A phenylalanine on a loop of the target is the landmark of this site, with several hydrophobic side chains of the starting 65-residue minibinder gathered around it. The target is a phage tail assembly chaperone-like domain-containing protein from Pseudomonadota, possibly just one domain of it. All structures and outcomes here are computed, and statements about binding reflect predicted interface quality with no experiment behind them.

Target sequence: MQIAKIKDNKVEAIGEHRALFPNTSFPASGPPADWMTQNSVLPVTVFRPYNGLTEKSTSVDPYIEDGAVYLHKIEALDDSQKAAAQTAKDNATAEKAREERNRRLTETDWMANSDVTMTDAWKTYRQALRDITKHSNWPNLKVPDIGGAGDNDWPVKPS

Starting binder: MKLYKGKYKILETDDEVTVSLIDGSEYTFTNDNDLIIDDKNPDEIKIYKDDQLYIFPKEIILKIQ

A model of the two together, with the target as the first chain:
Amino acid sequence: MQIAKIKDNKVEAIGEHRALFPNTSFPASGPPADWMTQNSVLPVTVFRPYNGLTEKSTSVDPYIEDGAVYLHKIEALDDSQKAAAQTAKDNATAEKAREERNRRLTETDWMANSDVTMTDAWKTYRQALRDITKHSNWPNLKVPDIGGAGDNDWPVKPS
Amino acid sequence: MKLYKGKYKILETDDEVTVSLIDGSEYTFTNDNDLIIDDKNPDEIKIYKDDQLYIFPKEIILKIQ
């Protein structure tokens, strides 16, 4: 467990509890809350959750808040930073959609074999896959739920 | 699910990936519902899940499986 020694309401030292207190036996669950109070010790939060679309995490000098020590400050992104984060998310969505299109096209590659004549329906299906980036919902294409319910923006295979 | 560091695939799994942090917390992601964002930063893993972008510094990651 990462802990901080506190002196005069300030962080004096940070480390793993067995490293900071090598002569103390601890339960498997870590330092008890009463022991931490008696020894002026607070837990250290190594990860502060945030939404990277709207926020950023900045390393800062350790500080005490709400009975814990934090190593990061969460700040709002400005408009330019939000736009960049959204662009990165949109690009990743588009890359995943291209991979899925390529997977669906590959499923039909056996039809491009010289021993097989491809039907007009399958040619239309393959062309719709190649044109998927022109879909009005691109790159956020709808897929059915696990049970097959809901909207589907992908071309449907001929039967 | 495929997990990349830059252009190099570092993990491929059929369904589910669990990111375990050094503080004992765990986060589970699936290929069907979640999006790995490869911005080529070698020091972070970024995953979009449930309208939230998770950014995990590699230094706090204990295990990925």
């Amino acid at each position: 467990m990462q802990i901080a020694k506190i002196k005069d309401n300030k962080v004096e030292a940070i480390g793993e509890h067995r490293a900071l207190f090598p002569n103390t036996s601890f339960p498997a669950s870590g330092p008890p809350a009463d022991w931490m109070t008696q020894n002026s010790v607070l837990p250290v939060t190594v990860f502060r959750p945030y939404n990277g679309l709207t926020e950023k995490s900045t390393s800062v000098d350790p500080y005490i808040e709400d009975g814990a020590v934090y190593l990061h400050k969460i700040e709002a992104l400005d408009d330019s930073q939000k736009a960049a984060a959204q662009t990165a998310k949109d690009n990743a969505t588009a890359e995943k959609a291209r991979e899925e299109r390529n997977r669906r096209l590959t499923e039909t590659d056996w039809m491009a074999n010289s021993d097989v004549t491809m039907t007009d329906a399958w040619k239309t299906y393959r062309q719709a896959l190649r044109d998927i980036t022109k879909h009005s919902n691109w790159p956020n294409l709808k897929v059915p739920d696990i049970g097959g319910a809901g909207d589907n923006d992908w071309p449907v295979k001929p039967s | 699910m495929k997990l990349y560091k830059g252009k190099y695939k570092i993990l491929e799994t059929d369904d589910e990936v669990t990111v375990s942090l050094i503080d004992g917390s765990e986060y589970t992601f699936t290929n069907d519902n979640d999006l790995i964002i490869d911005d080529k930063n070698p020091d972070e893993i970024k995953i979009y899940k449930d309208d939230q972008l998770y950014i995990f510094p590699k230094e706090i990651i204990l295990k990925i499986q």

That phenylalanine, target F47, meets binder L21, F56, P57 and I60. Further along the loop, target Y50 to L53 lie against the binder's fifth strand. A target helix presents A88, K89, A92, T93 and K96 to binder L35, I37 and Y48. Each step edits the parent sequence, meaning the best design so far.

## Step 1: Y48F/D51S/I60L

The binder is altered by Y48F/D51S/I60L, and its predicted grip loosens sharply. In the parent sequence, Y48 rests against target L53 and K89, the D51 backbone hydrogen-bonds to target N51, and I60 touches target F47. The variant cannot be placed reliably, and no single edit can be blamed.

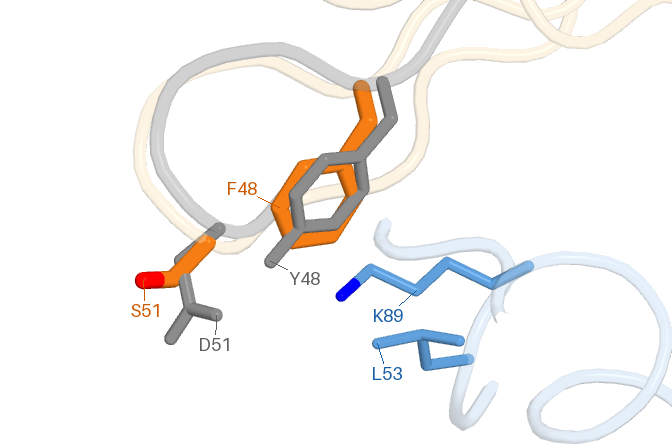
Y48F and D51S, with old side chains in gray, new ones in orange, and target L53 and K89 in blue. Only one of the repeated predictions is pictured each time, with dashes for its possible hydrogen bonds; the text counts only contacts that most of the models share.

## Step 2: S20T

S20T has essentially no effect on predicted binding and is not kept. Neither serine nor threonine at this first-strand position makes lasting contact with the target, which may be why the extra methyl group matters little.

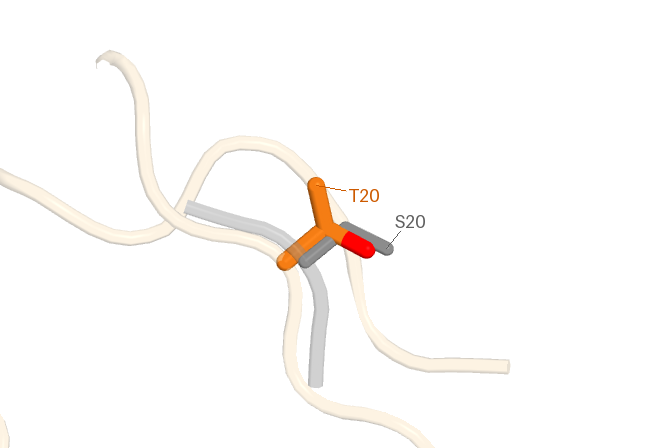
S20T, with no target residue near enough to draw.

## Step 3: L21M/L35I/I55V

When L21M/L35I/I55V is introduced, the modelled complex is weaker. Binder L21 normally meets target F47, L35 lies along the target helix, and I55 covers target Y50. The variant has no dependable pose. All the replacements remain hydrophobic, so shape may matter at one or more of these positions.

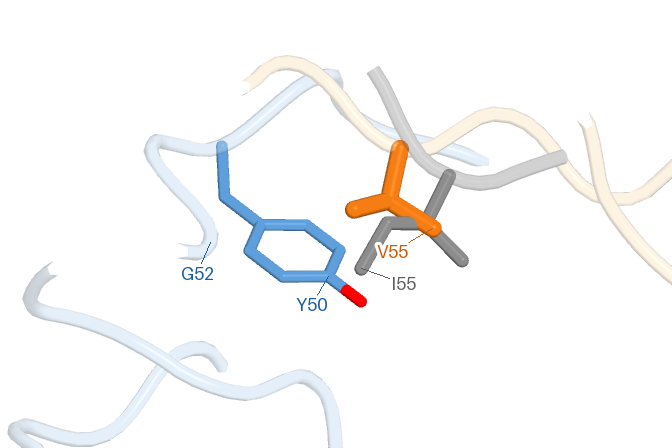
I55V beside target Y50 and G52.

## Step 4: L53F

Variant L53F has lower predicted affinity than the parent sequence. Binder L53 hydrogen-bonds through its backbone to target N51 and G52 and nestles against target G52 and L53. With phenylalanine the placement becomes uncertain, perhaps because the ring is too bulky for such a close approach of the chains.

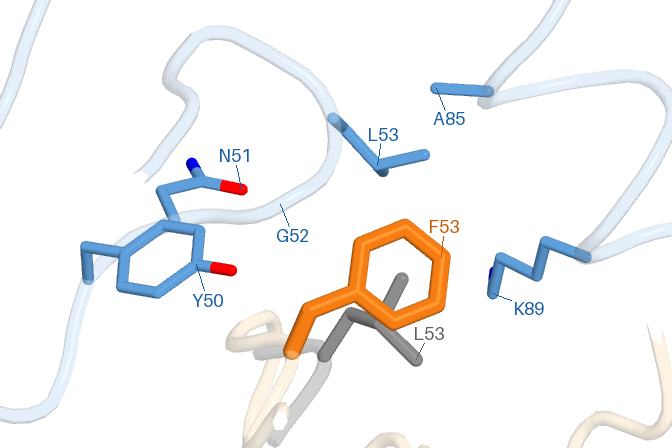
L53F among target Y50, N51, G52, L53, A85 and K89.

## Step 5: N31K/L53F/I55S

The computed effect of N31K/L53F/I55S on binding is unfavorable, and no clear pose emerges. L53F is already harmful alone. Serine also offers less nonpolar surface to target Y50, and N31K alters a loop residue whose backbone bonds to target K96, but their contributions cannot be separated.

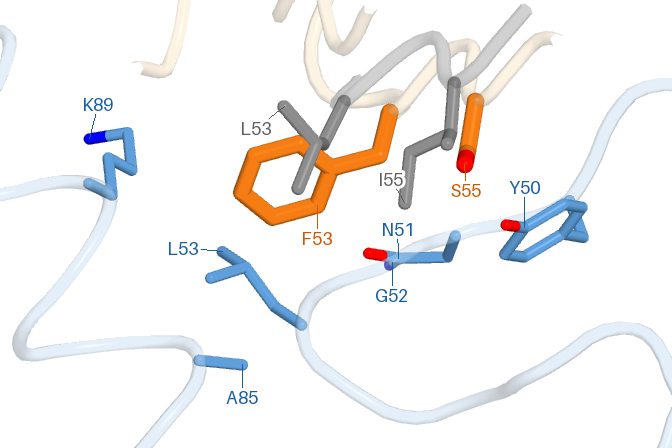
L53F and I55S near target Y50 to L53, A85 and K89.

## Step 6: Y27F

Carrying Y27F, the binder is predicted to interact more weakly than the parent sequence does. Y27, on the second strand, only grazes target F47 and P49, yet removing its hydroxyl leaves the docking uncertain. These light contacts do not explain the loss.

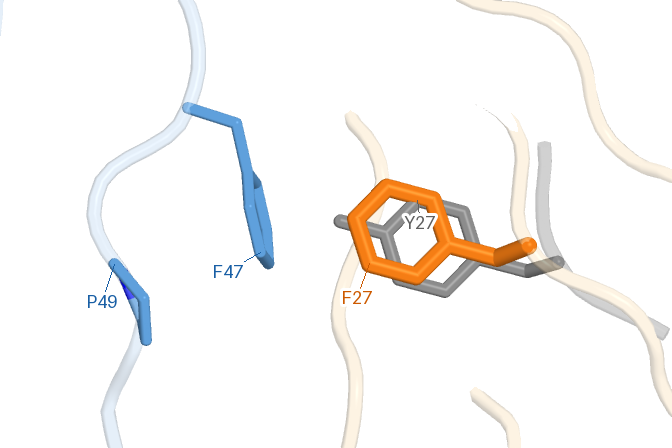
Y27F beside target F47 and P49.

## Step 7: Y48E

Y48E greatly loosens the binder's modelled grip. The tyrosine, on the fourth strand, lies against target L53 and K89. Glutamate could in principle pair with the lysine, but no trustworthy pose results. The ring probably serves as a broad surface for the leucine and the lysine's hydrocarbon stem.

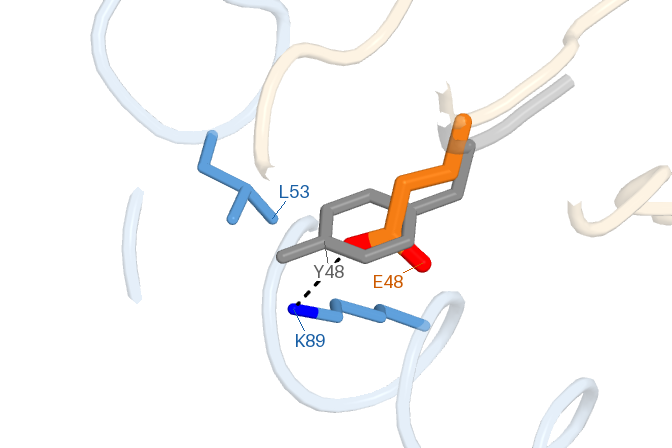
Y48E facing target L53 and K89.

## Step 8: D51R

D51R weakens predicted binding and leaves the binder's position unresolved. D51 bonds to target N51 through its backbone, which arginine could also do. The aspartate may instead help shape the binder loop leading into the fifth strand.

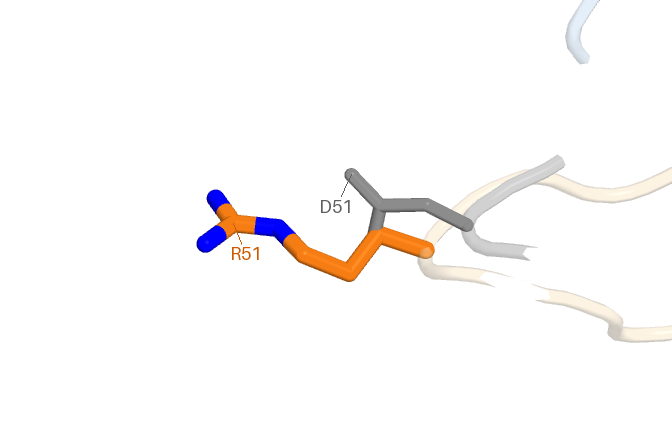
D51R, with no target residue within drawing range.

## Step 9: L53I

With L53I, the predicted complex is much tighter, and this variant becomes the parent sequence. Isoleucine keeps the backbone bonds to target N51 and G52 and the packing against target G52 and L53. The gains appear elsewhere: the backbones of binder N33 and L35 now bond to target K96, and binder I36 meets target A92. A plausible reading is that the reshaped side chain lets the binder settle better against the helix.

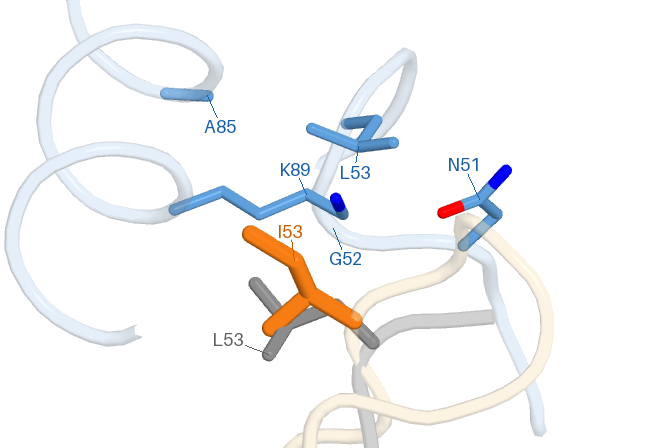
L53I among target N51, G52, L53, A85 and K89.

## Step 10: D15K/D38P/I53A

Predicted affinity for D15K/D38P/I53A is far below that of the new parent sequence, and no reliable pose is found. Neither binder D15, in a loop, nor D38, on the third strand, holds a steady target contact, while I53A trims a side chain facing target G52 and L53. Proline lacks a backbone amide hydrogen and could disrupt the strand, though this step does not isolate it.

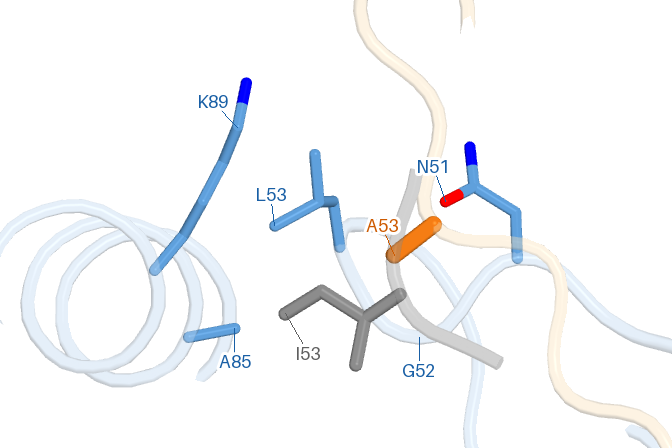
I53A near target N51, G52, L53, A85 and K89.

## Step 11: Y4F/S20T/I53A

Y4F/S20T/I53A has a favorable effect on predicted binding, and all three edits enter the parent sequence. Alanine preserves the backbone bonds to target N51 and G52 and still touches target G52 and L53. Binder positions 4 and 20 have no persistent target contact before or after, so the contacts do not explain the gain, and no edit earns sole credit. Since alanine is acceptable here, the loss in step 10 probably involves D15K or D38P.

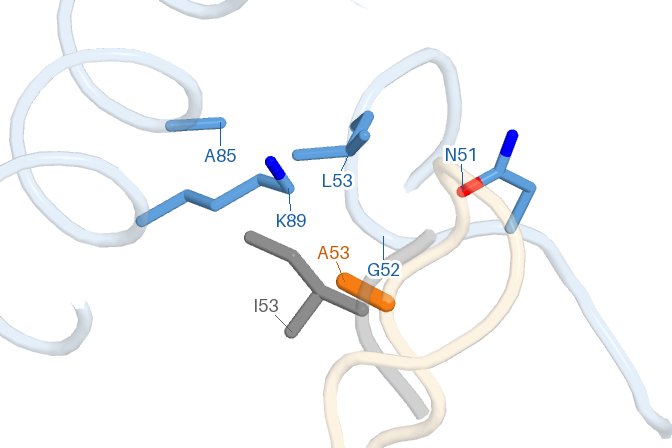
I53A facing target N51, G52, L53, A85 and K89.

## Step 12: K2E/A53S/P57H

Carrying K2E/A53S/P57H, the binder forms a weaker modelled interaction than the parent sequence. K2E removes a positive charge near target R103, and serine retains the contacts of alanine. However, H57 loses the proline's contact with target F47, and binder I55 comes away from target Y50. The lost aromatic packing may outweigh any relief of repulsion.

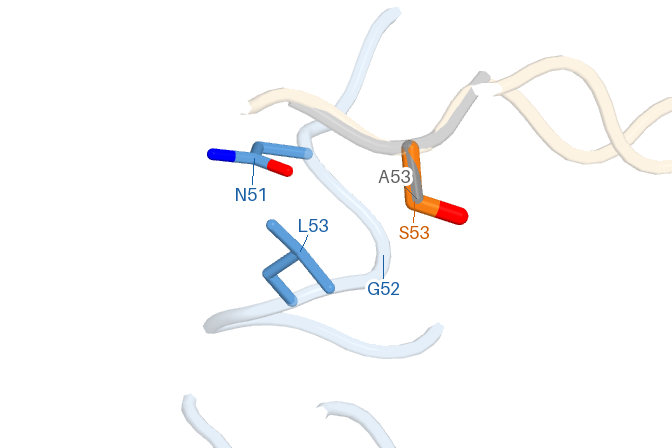
A53S beside target N51, G52 and L53.

## Step 13: Q52K

Q52K leaves the predicted grip about as it was and is not carried forward. Glutamine and lysine both lean on target N51 from the fifth strand, suggesting that this contact depends little on the group at the side chain's tip.

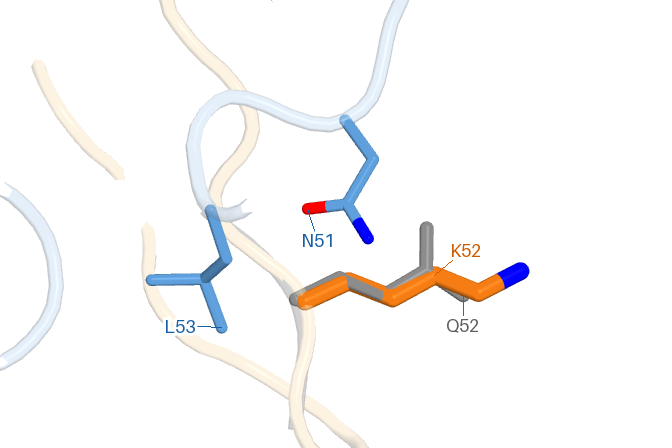
Q52K near target N51 and L53.

## Step 14: L21M/K40Y/Y48I

L21M/K40Y/Y48I severely weakens computed binding. In the parent sequence, L21 touches target F47, loop residue K40 forms a salt bridge with target E95, and Y48 now lies over target K89 and A92. The variant has no settled placement. Losing the charge at 40 or the ring at 48 could each be costly, and L21M may contribute.

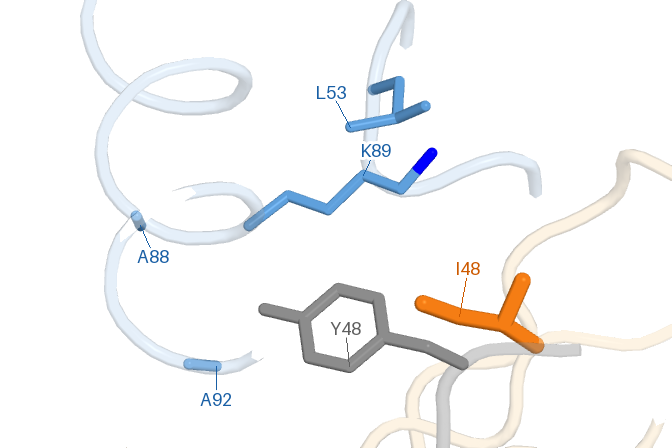
Y48I among target L53, A88, K89 and A92.

## Step 15: L35K/Q52T/I60N

When L35K/Q52T/I60N is introduced, the predicted complex is weaker. The binder shifts, losing the backbone bonds from its positions 33 and 35 to target K96. T52 still meets target N51, but polar N60 only skims target V46 and F47. New backbone bonds from binder D50 to target K89 and from D51 to target N51 apparently fail to compensate.

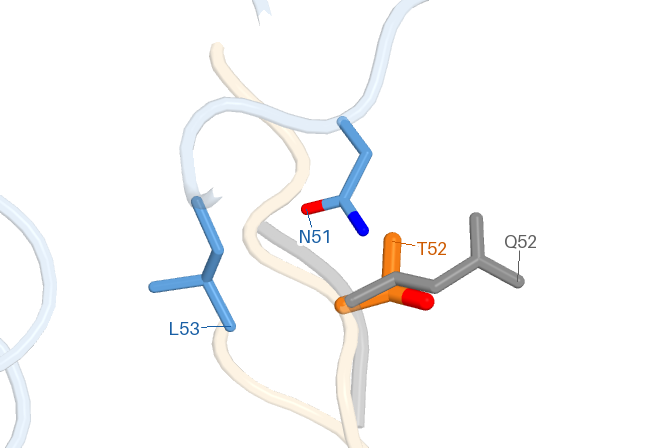
Q52T beside target N51 and L53.

## Step 16: D38V/I55V/Q65N

Variant D38V/I55V/Q65N is similar to the parent sequence in predicted affinity and is not kept. V55 still covers target Y50, though it no longer reaches target G52. Binder position 38 just brushes target A92 either way, and position 65 has no stable contact. The shorter hydrophobic residue at 55 seems sufficient in this combination.

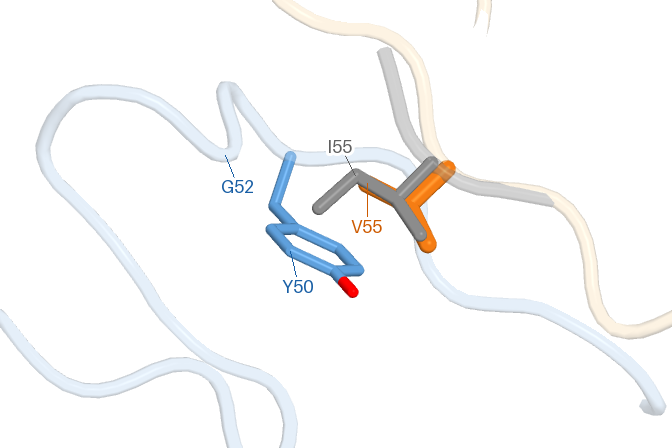
I55V against target Y50 and G52.

## Step 17: K2Y/T30E/Q52E

The net effect of K2Y/T30E/Q52E on predicted binding is about nil, so the parent sequence stands. K2Y removes the like charge near target R103, position 30 stays out of steady contact, and E52 still rests on target N51. Binder I55 loses its contact with target Y50, so either these changes are all minor or they offset one another.

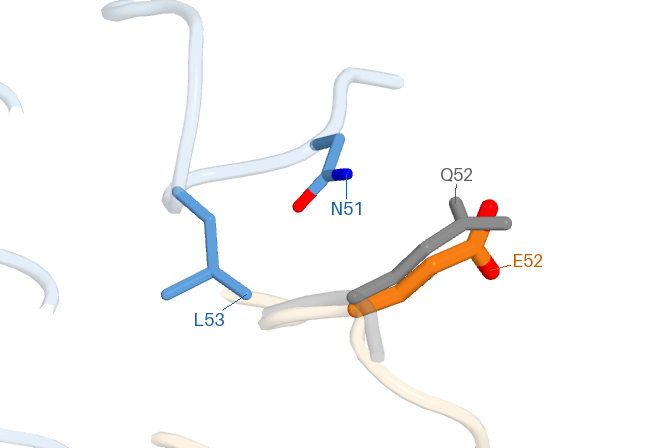
Q52E near target N51 and L53.

## Step 18: D38E/A53V/I60M

With D38E/A53V/I60M, the binder is expected to interact far more weakly than the parent sequence. Yet V53 keeps alanine's contacts, E38 still grazes target A92, M60 reaches target V46 and H72 as well as F47, and binder Y27 gains target P49. The contacts do not account for the loss, and they show that touching more of the target need not improve a prediction.

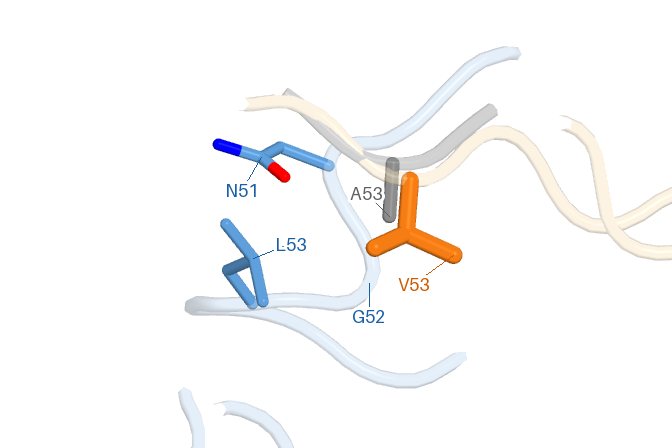
A53V beside target N51, G52 and L53.

## The resulting design

The best design comes from step 11 and differs from the start by Y4F/S20T/L53A, with position 53 passing through isoleucine. Its predicted binding is far better than that of the starting binder, and its interface is modelled with confidence.

Final binder: MKLFKGKYKILETDDEVTVTLIDGSEYTFTNDNDLIIDDKNPDEIKIYKDDQAYIFPKEIILKIQ

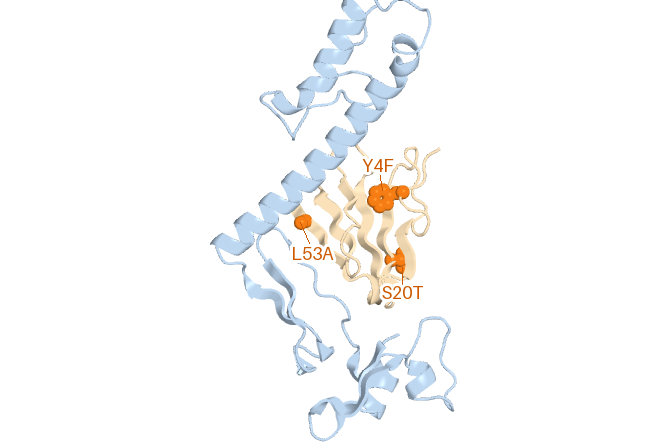
The whole final complex, with the target pale blue, the binder pale orange, and side chains that differ from the start as orange spheres.

## What this target wants

The predictions favor a nonpolar cradle for target F47, built from binder L21, Y27, F56, P57 and I60, with I22 and D23 beside target V46. Every variant that alters the cradle fares worse, although only Y27F is tested alone.

Along target Y50 to L53, they favor a binder strand held by backbone bonds from position 53. Isoleucine there gives a large gain by itself, alanine serves in the best design, and phenylalanine is unfavorable. Serine and valine appear only in losing combinations. Position 55 appears suited to isoleucine or valine, while position 52 tolerates either charge.

On the target helix, the favored arrangement has binder Y48 over K89 and A92, hydrophobic I36 against A92, T93 and K96, positive K40 paired with E95, and the backbones of N33 and L35 bonded to K96. The predictions argue against glutamate at binder position 48, arginine at 51 and, less certainly, proline in the third strand.